# Substitutions in a minibinder against an invasion associated locus B family protein

The target is an invasion associated locus B family protein from Pseudomonadota.

Target sequence: MIRQITTMIAFAAMLVGSSVAHAQDQVTDDGQQAEQNSAPAAPLWLTTCSNQLQTERLLCEFSQSIVLRQGNQSQRVSTASFTRVAGQSETNAVFTLPNGVSLPEAVKVLIDDKQVGTLKWQSCDGGGCYADSQVDANWLKALRAGKTMTANLKARDGRDLSFSFQLAGISKAEAMLPAAR

Starting binder: MKTLLKLEVDLPEGTSAEEIKEFIREFREQNPDAEIKEIVETDDRLVILFRAKKFVLEHDRFRFRVTALQ

Predicted complex (target, then binder):
């Protein structure tokens, strides 16, 4: 009862090799084309909950990253993350933004061109610069109803920088979190 | 609409089979609508792959992480 199933791991692959490869199963090209054309896209908002930070409470997060792709390389440029302790209503925003930003200038957050909040810089390390804020009810309402969230900040050289996140799927990601108590 | 989720549980050395059975029972009780797809146990980890609309687990004996895969 405890251990239900050890799936035939590599083995299923080897059985496939027997059927197949071999010319007869090339007739299943329809299956291959369907798999290639039908592969599901990864969700824009990823939900994770964990108690691994040695807290008594489950810490939940829903996040979206902007990734720059050049050839076969990819680099995460920014991340918008919203965290909540399970059973509590407080939500915090933590954005990871690139190094090379102007720290005296706060990050402005807009949803559909209306400002909903301001993030304060907390620290920078090799992975980027981190800015955070509590998320009030107006910001949460806008997250659920809006289309695009933009983080506006300044680079160290004074240029305006803007990072845009798509809000599609965020309500589903939030709904996976335990309800507030 | 249900989403595919992965629950990964750290199993400290010396964890008994009865502790694992109890954890799985608590998981099912707190997530009665979850559709378990696979349970894999290794020496140091329990992995449960399941579909659900949301996830709830209050548990303080094991460390764990849940990730939505879709």
């Amino acid at each position: 009862m405890i251990r239900q199933i050890t799936t035939m791991i590599a083995f299923a692959a080897m059985l496939v090799g027997s059927s197949v490869a071999h010319a007869q199963d090339q007739v299943t090209d329809d299956g291959q084309q369907a798999e290639q054309n039908s592969a599901p896209a990864a969700p824009l908002w990823l939900t994770t909950c964990s108690n691994q930070l040695q807290t008594e409470r489950l810490l939940c997060e829903f996040s979206q990253s902007i990734v720059l792709r050049q050839g076969n390389q990819s680099q995460r440029v920014s991340t918008a993350s919203f965290t909540r302790v399970a059973g509590q209503s407080e939500t915090n925003a933590v954005f990871t933004l690139p190094n090379g930003v102007s720290l005296p200038e706060a990050v402005k957050v807009l949803i559909d061109d209306k400002q909903v909040g301001t993030l304060k810089w907390q620290s920078c390390d090799g992975g980027g610069c981190y800015a955070d804020s509590q998320v009030d009810a107006n910001w949460l309402k806008a997250l659920r109803a809006g289309k695009t969230m933009t983080a506006n900040l300044k680079a160290r050289d004074g240029r305006d920088l803007s990072f845009s996140f798509q809000l599609a799927g965020i309500s589903k990601a939030e709904a996976m979190l335990p309800a507030a108590r | 609409m249900k989403t595919l989720l992965k629950l990964e549980v750290d199993l400290p050395e010396g964890t008994s089979a009865e502790e694992i059975k109890e954890f799985i029972r608590e998981f099912r009780e707190q997530n009665p609508d979850a559709e378990i797809k696979e349970i894999v146990e290794t020496d140091d980890r329990l992995v449960i792959l399941f579909r659900a609309k949301k996830f709830v687990l209050e548990h303080d004996r094991f460390r764990f992480r849940v990730t939505a895969l879709q």

All structures and outcomes here express how a predictive model sees the interface; none comes from an experiment.

## Round 1: F64Y

The substitution F64Y, in the binder's fourth strand, is computed to be favorable. Like phenylalanine, tyrosine rests against target N51 and L58, while its backbone hydrogen-bonds to S50 and N51. The contacts do not explain the gain, although the added hydroxyl may suit a partly polar site. This variant becomes the parent sequence, on which further substitutions are made.

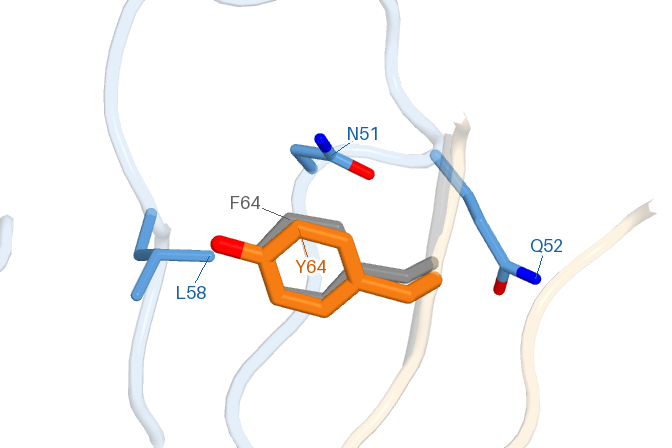
F64Y beside target N51, Q52 and L58, with the old side chain gray, the new one orange and target residues blue. Here and below, any dashes link polar atoms that lie close in one sampled model; only those that persist from model to model count as bonds in the text.

## Round 2: L5A

With L5A in its first strand, the binder is far less likely to bind, by the model. Leucine lies against target M176, whereas alanine has no lasting partner. Binder D10 and Y64 also lose hydrogen bonds to target Q52 and S50, respectively, suggesting that bulk here helps support the wider interface. L5 stays.

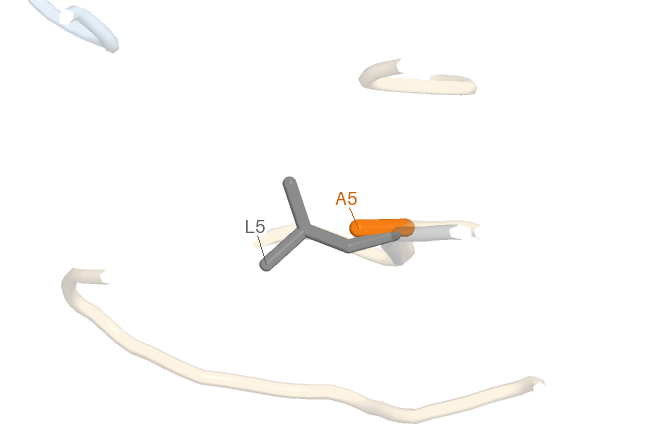
L5A, with the old binder overlaid on the new pose and no target residue near enough to draw.

## Round 3: K53E

Reversing a binder loop charge with K53E is computed to be about neutral. Both lysine and glutamate merely graze target M176, so charge probably matters little at this peripheral site. The parent sequence keeps K53.

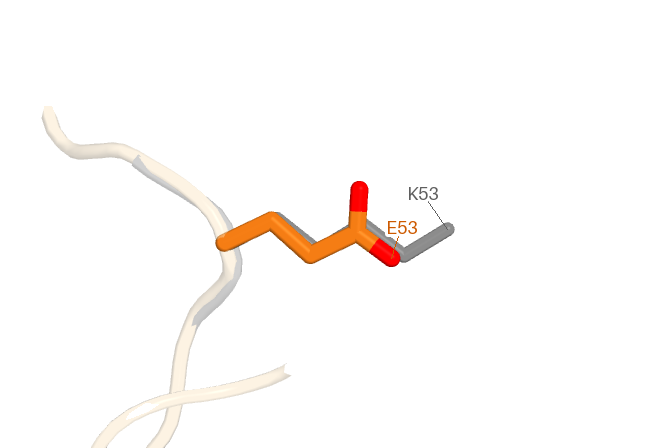
K53E, with the old binder superposed on the new pose and no target residue in range.

## Round 4: R63M and V66M

Together, R63M in a loop and V66M in the fourth strand are computed to be unfavorable. Binder residue 63 moves from target Q52 to N51, while M66 keeps its backbone pairing with target C49 and adds packing there. Binder T67 gains contact with target T48, but binder R65 loses its hydrogen bond to Q52. This round cannot apportion blame, and neither substitution is kept.

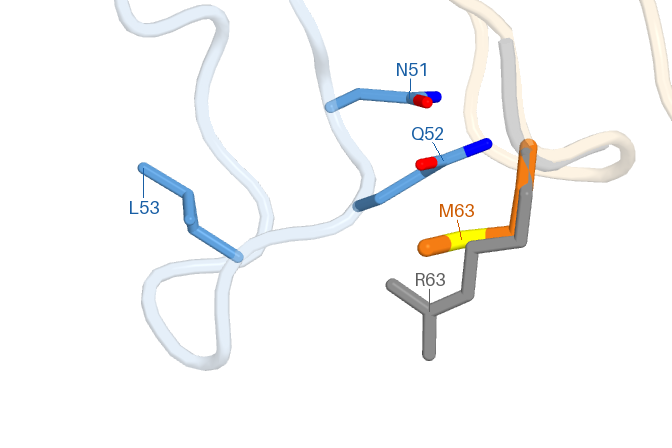
R63M near target N51, Q52 and L53, with the old binder overlaid on the new pose.

## Round 5: R63V

R63V makes binding far less likely, by the model. Arginine lies along target Q52, but the short, nonpolar valine meets L53 instead. The binder shifts, its D10 and R65 lose their hydrogen bonds to target Q52, and its D60 approaches target E56, where the negative charges may repel. The parent sequence is unchanged.

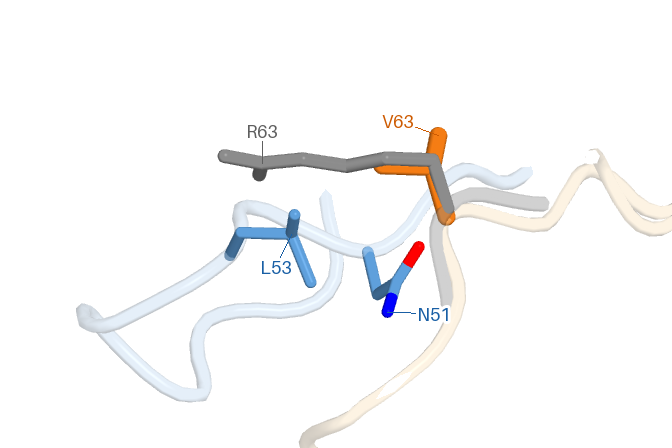
R63V near target N51 and L53, with the old binder superposed on the new pose.

## Round 6: A52V

In the binder's third strand, A52V is computed to be unfavorable. Alanine brushes target M176; valine makes no persistent contact. The pose moves, adding packing from binder V66 and A68 to target C49 and M176, but breaking the hydrogen bond from binder R65 to target Q52. The branched side chain may disturb the binder's own packing. A52 is retained.

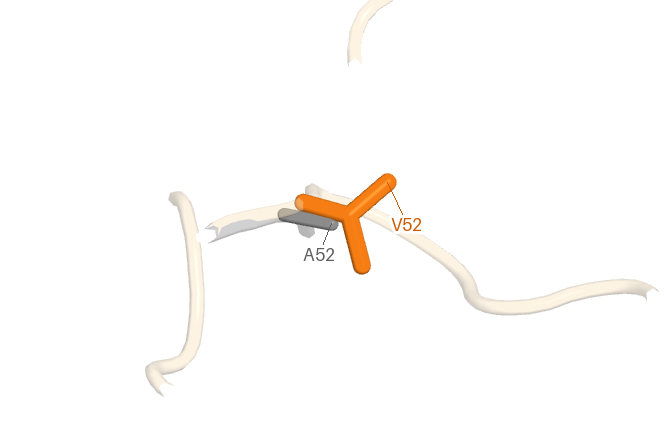
A52V, with the old binder overlaid on the new pose and no target residue close enough to show.

## Round 7: V66L

The V66L variant is much less likely to bind, by the model. Leucine preserves valine's backbone pairing with target C49, yet the binder repositions: its D10 and R63 lose their contacts with target Q52, and its D60 nears the like-charged target E56. Leucine's shape may fit this strand position poorly, and V66 stays.

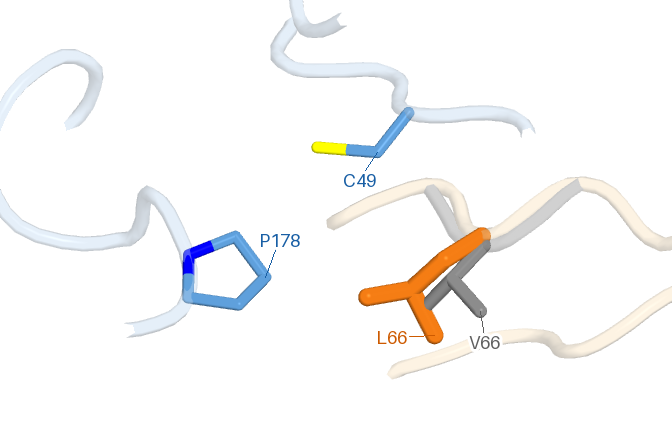
V66L beside target C49 and P178, with the old binder overlaid on the new pose.

## Round 8: F55A and F62S

The loop substitutions F55A and F62S are jointly computed to be strongly unfavorable. In the parent sequence, F55 lightly touches target C49, M176 and P178, and the F62 backbone hydrogen-bonds to target N51. Without these rings, the model cannot place the binder reliably. Either could support the loop's shape, but their effects are not separated. Both substitutions are discarded.

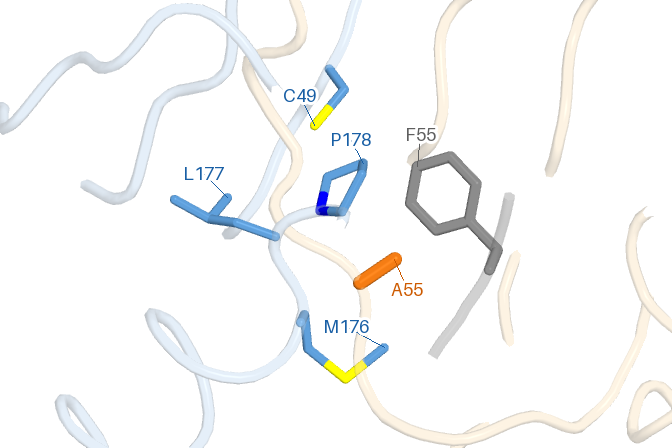
F55A with target C49, M176, L177 and P178, the variant overlaid on the earlier design's pose.

## Round 9: Y64S

Y64S leaves the design far less likely to bind, by the model. Tyrosine covers target N51 and L58, while the serine variant has no dependable predicted placement. Since serine offers a hydroxyl without a ring, and phenylalanine supports an interface without a hydroxyl, aromatic bulk appears to be the main requirement. Y64 remains.

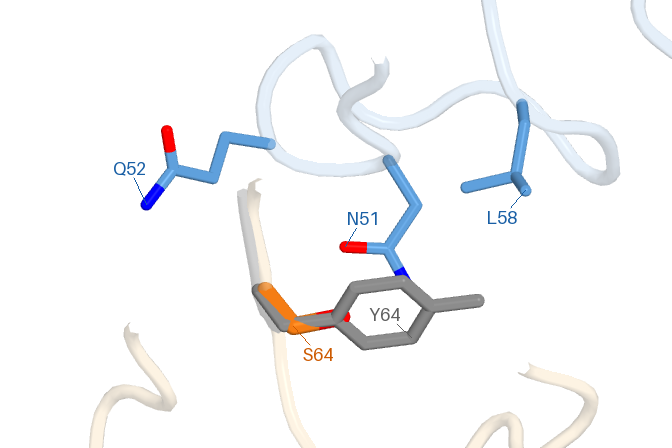
Y64S with target N51, Q52 and L58, the variant superposed on the earlier design's pose.

## Round 10: E58Q and R63K

Combining E58Q and R63K in the binder loop is computed to be highly unfavorable. Neutral glutamine loses glutamate's salt bridge to target R181, and lysine settles on target L53 rather than Q52. The pose shifts, and binder D10 loses its hydrogen bond to Q52. Either substitution could be responsible, and neither is carried forward.

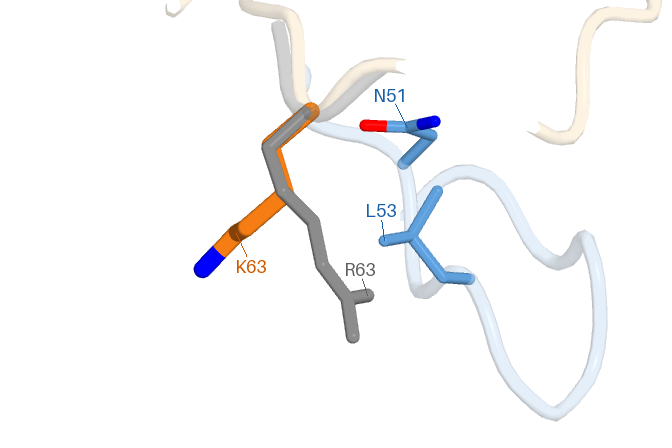
R63K near target N51 and L53, with the old binder overlaid on the new pose.

## Round 11: R63M

On its own, R63M makes the design much less likely to bind, by the model. Methionine exchanges target Q52 for L53, and the displaced binder loses the hydrogen bonds from its D10 and R65 to Q52. Length alone seems unable to replace arginine's guanidinium group. The milder loss in round 4 suggests that V66M partly compensates there. R63 stays.

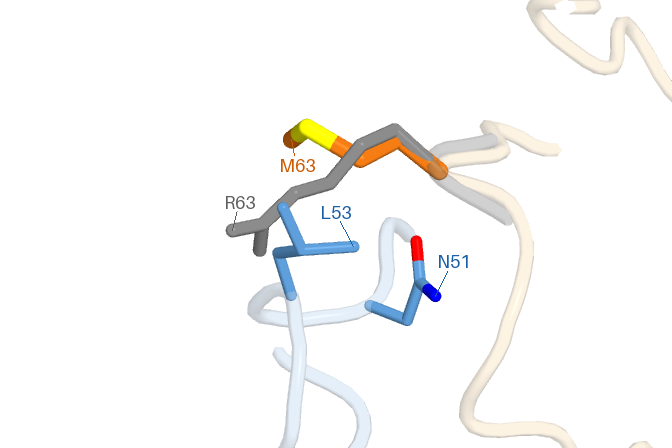
R63M beside target N51 and L53, with the old binder superposed on the new pose.

## Round 12: K54R and R65T

With K54R and R65T, the design is more likely to bind, by the model. In the loop, arginine packs against target M176, which lysine only skims. In the fourth strand, threonine gives up arginine's contacts with target T48 and Q52, but keeps the packing against S50 and adds a hydrogen bond to it. Threonine's branched shape also generally suits strands.

As the pose adjusts, binder D60 gains a backbone hydrogen bond to target T55, binder T67 meets target T48, and binder L5 loosens from M176. The credit belongs to the pair, and both enter the parent sequence.

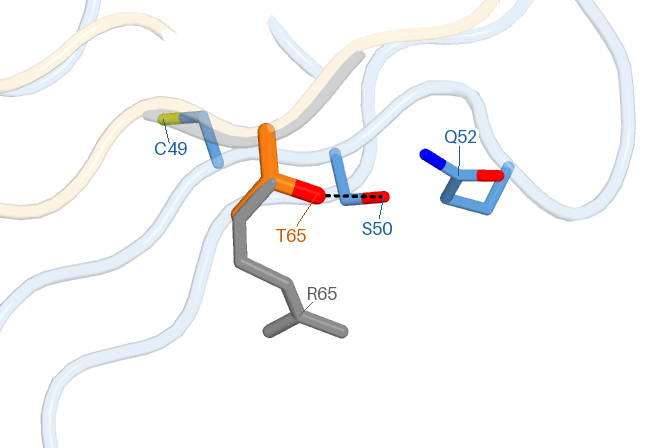
R65T with target C49, S50 and Q52, the old binder overlaid on the new pose.

## Round 13: L5F and V40E

L5F and V40E leave the design about as likely to bind, by the model. Phenylalanine restores packing against target M176, which leucine now only brushes, while neither residue at binder position 40, in the second strand, holds a steady target contact. The added packing brings no evident net benefit, and the pair is not adopted.

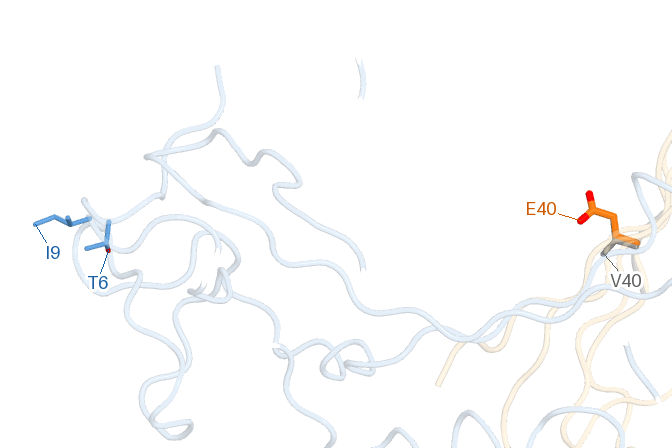
V40E, shown with target T6 and I9.

## Round 14: F55I

The loop substitution F55I is computed to be strongly favorable. Both residues pair their backbone with target M176, but phenylalanine in the current parent sequence leans on target L58, whereas isoleucine sits against C49. Binder H59 also regains a backbone hydrogen bond to target N51. The smaller, branched hydrophobe plausibly seats the loop better on this nonpolar patch. I55 is carried forward.

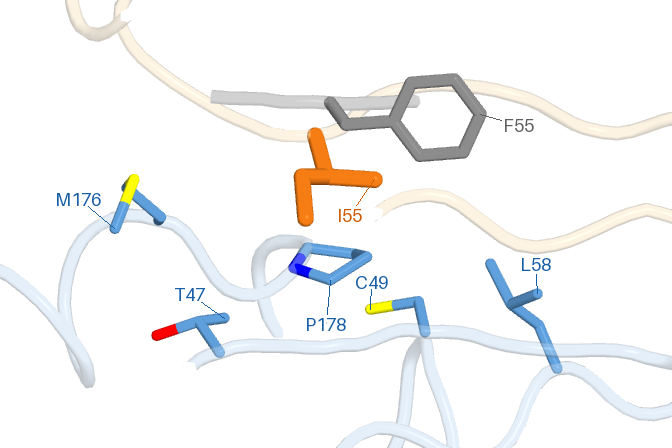
F55I among target T47, C49, L58, M176 and P178.

## Round 15: R63P and L69I

Introducing R63P with L69I is computed to be unfavorable. Arginine now hydrogen-bonds to the backbone of target Q52 and lies against Q52 and T55; proline, which cannot donate such a bond, contacts L53. Binder D10, D60 and Y64 lose hydrogen bonds as well. L69I removes only a faint contact with target P43, so proline is the likelier cause, though it is not tested alone. Neither is kept.

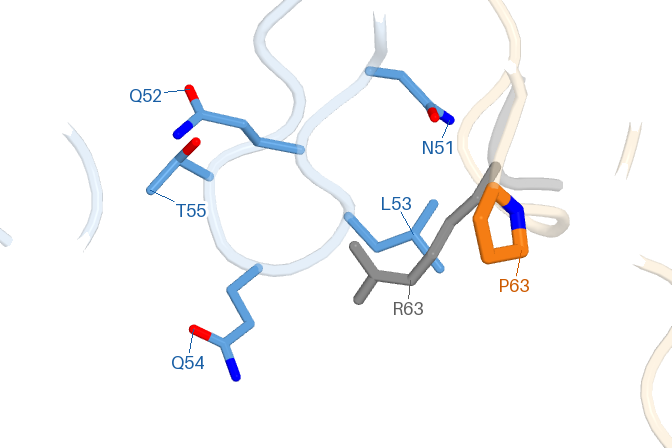
R63P alongside target N51, Q52, L53, Q54 and T55.

## The design with K54R, F55I, F64Y and R65T

The best design overall carries these four substitutions. By the model, it is far more likely to bind than the starting binder, and its interface is predicted with confidence.

Final binder: MKTLLKLEVDLPEGTSAEEIKEFIREFREQNPDAEIKEIVETDDRLVILFRAKRIVLEHDRFRYTVTALQ

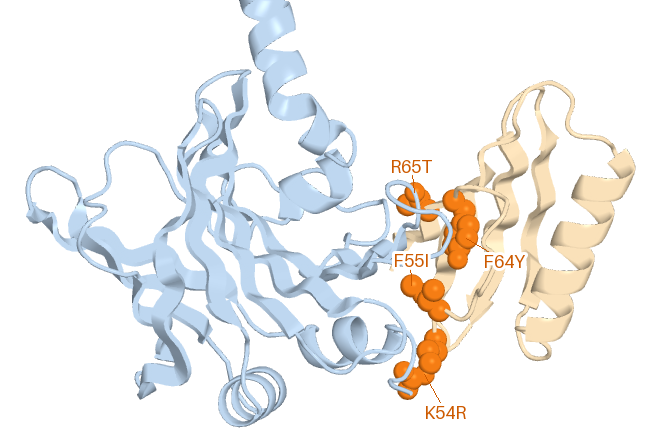
The whole final complex, with the target pale blue, the binder pale orange and side chains that differ from the start as orange spheres.

## What the predictions favor

The predictions favor a binder strand whose residues 64, 66 and 68 pair backbone to backbone with target N51, C49 and T47. Binder position 64 calls for an aromatic ring against target N51 and L58, preferably tyrosine, and position 66 does better with valine than leucine. In the preceding loop, isoleucine at 55 packs against target C49 while its backbone pairs with M176. Binder R54 and T65 are favored together, the arginine reaching the backbone of target A175 and L177, and the threonine bonding to target S50.

Binder position 63 is best left as arginine, engaging target Q52 alongside binder D10. Every variant that replaces it fares worse, alone or in combination, usually with the new side chain moving to target L53. The predictions also argue against shrinking binder L5 to alanine or Y64 to serine, enlarging binder A52 to valine, and replacing both binder F55 and F62 with small residues.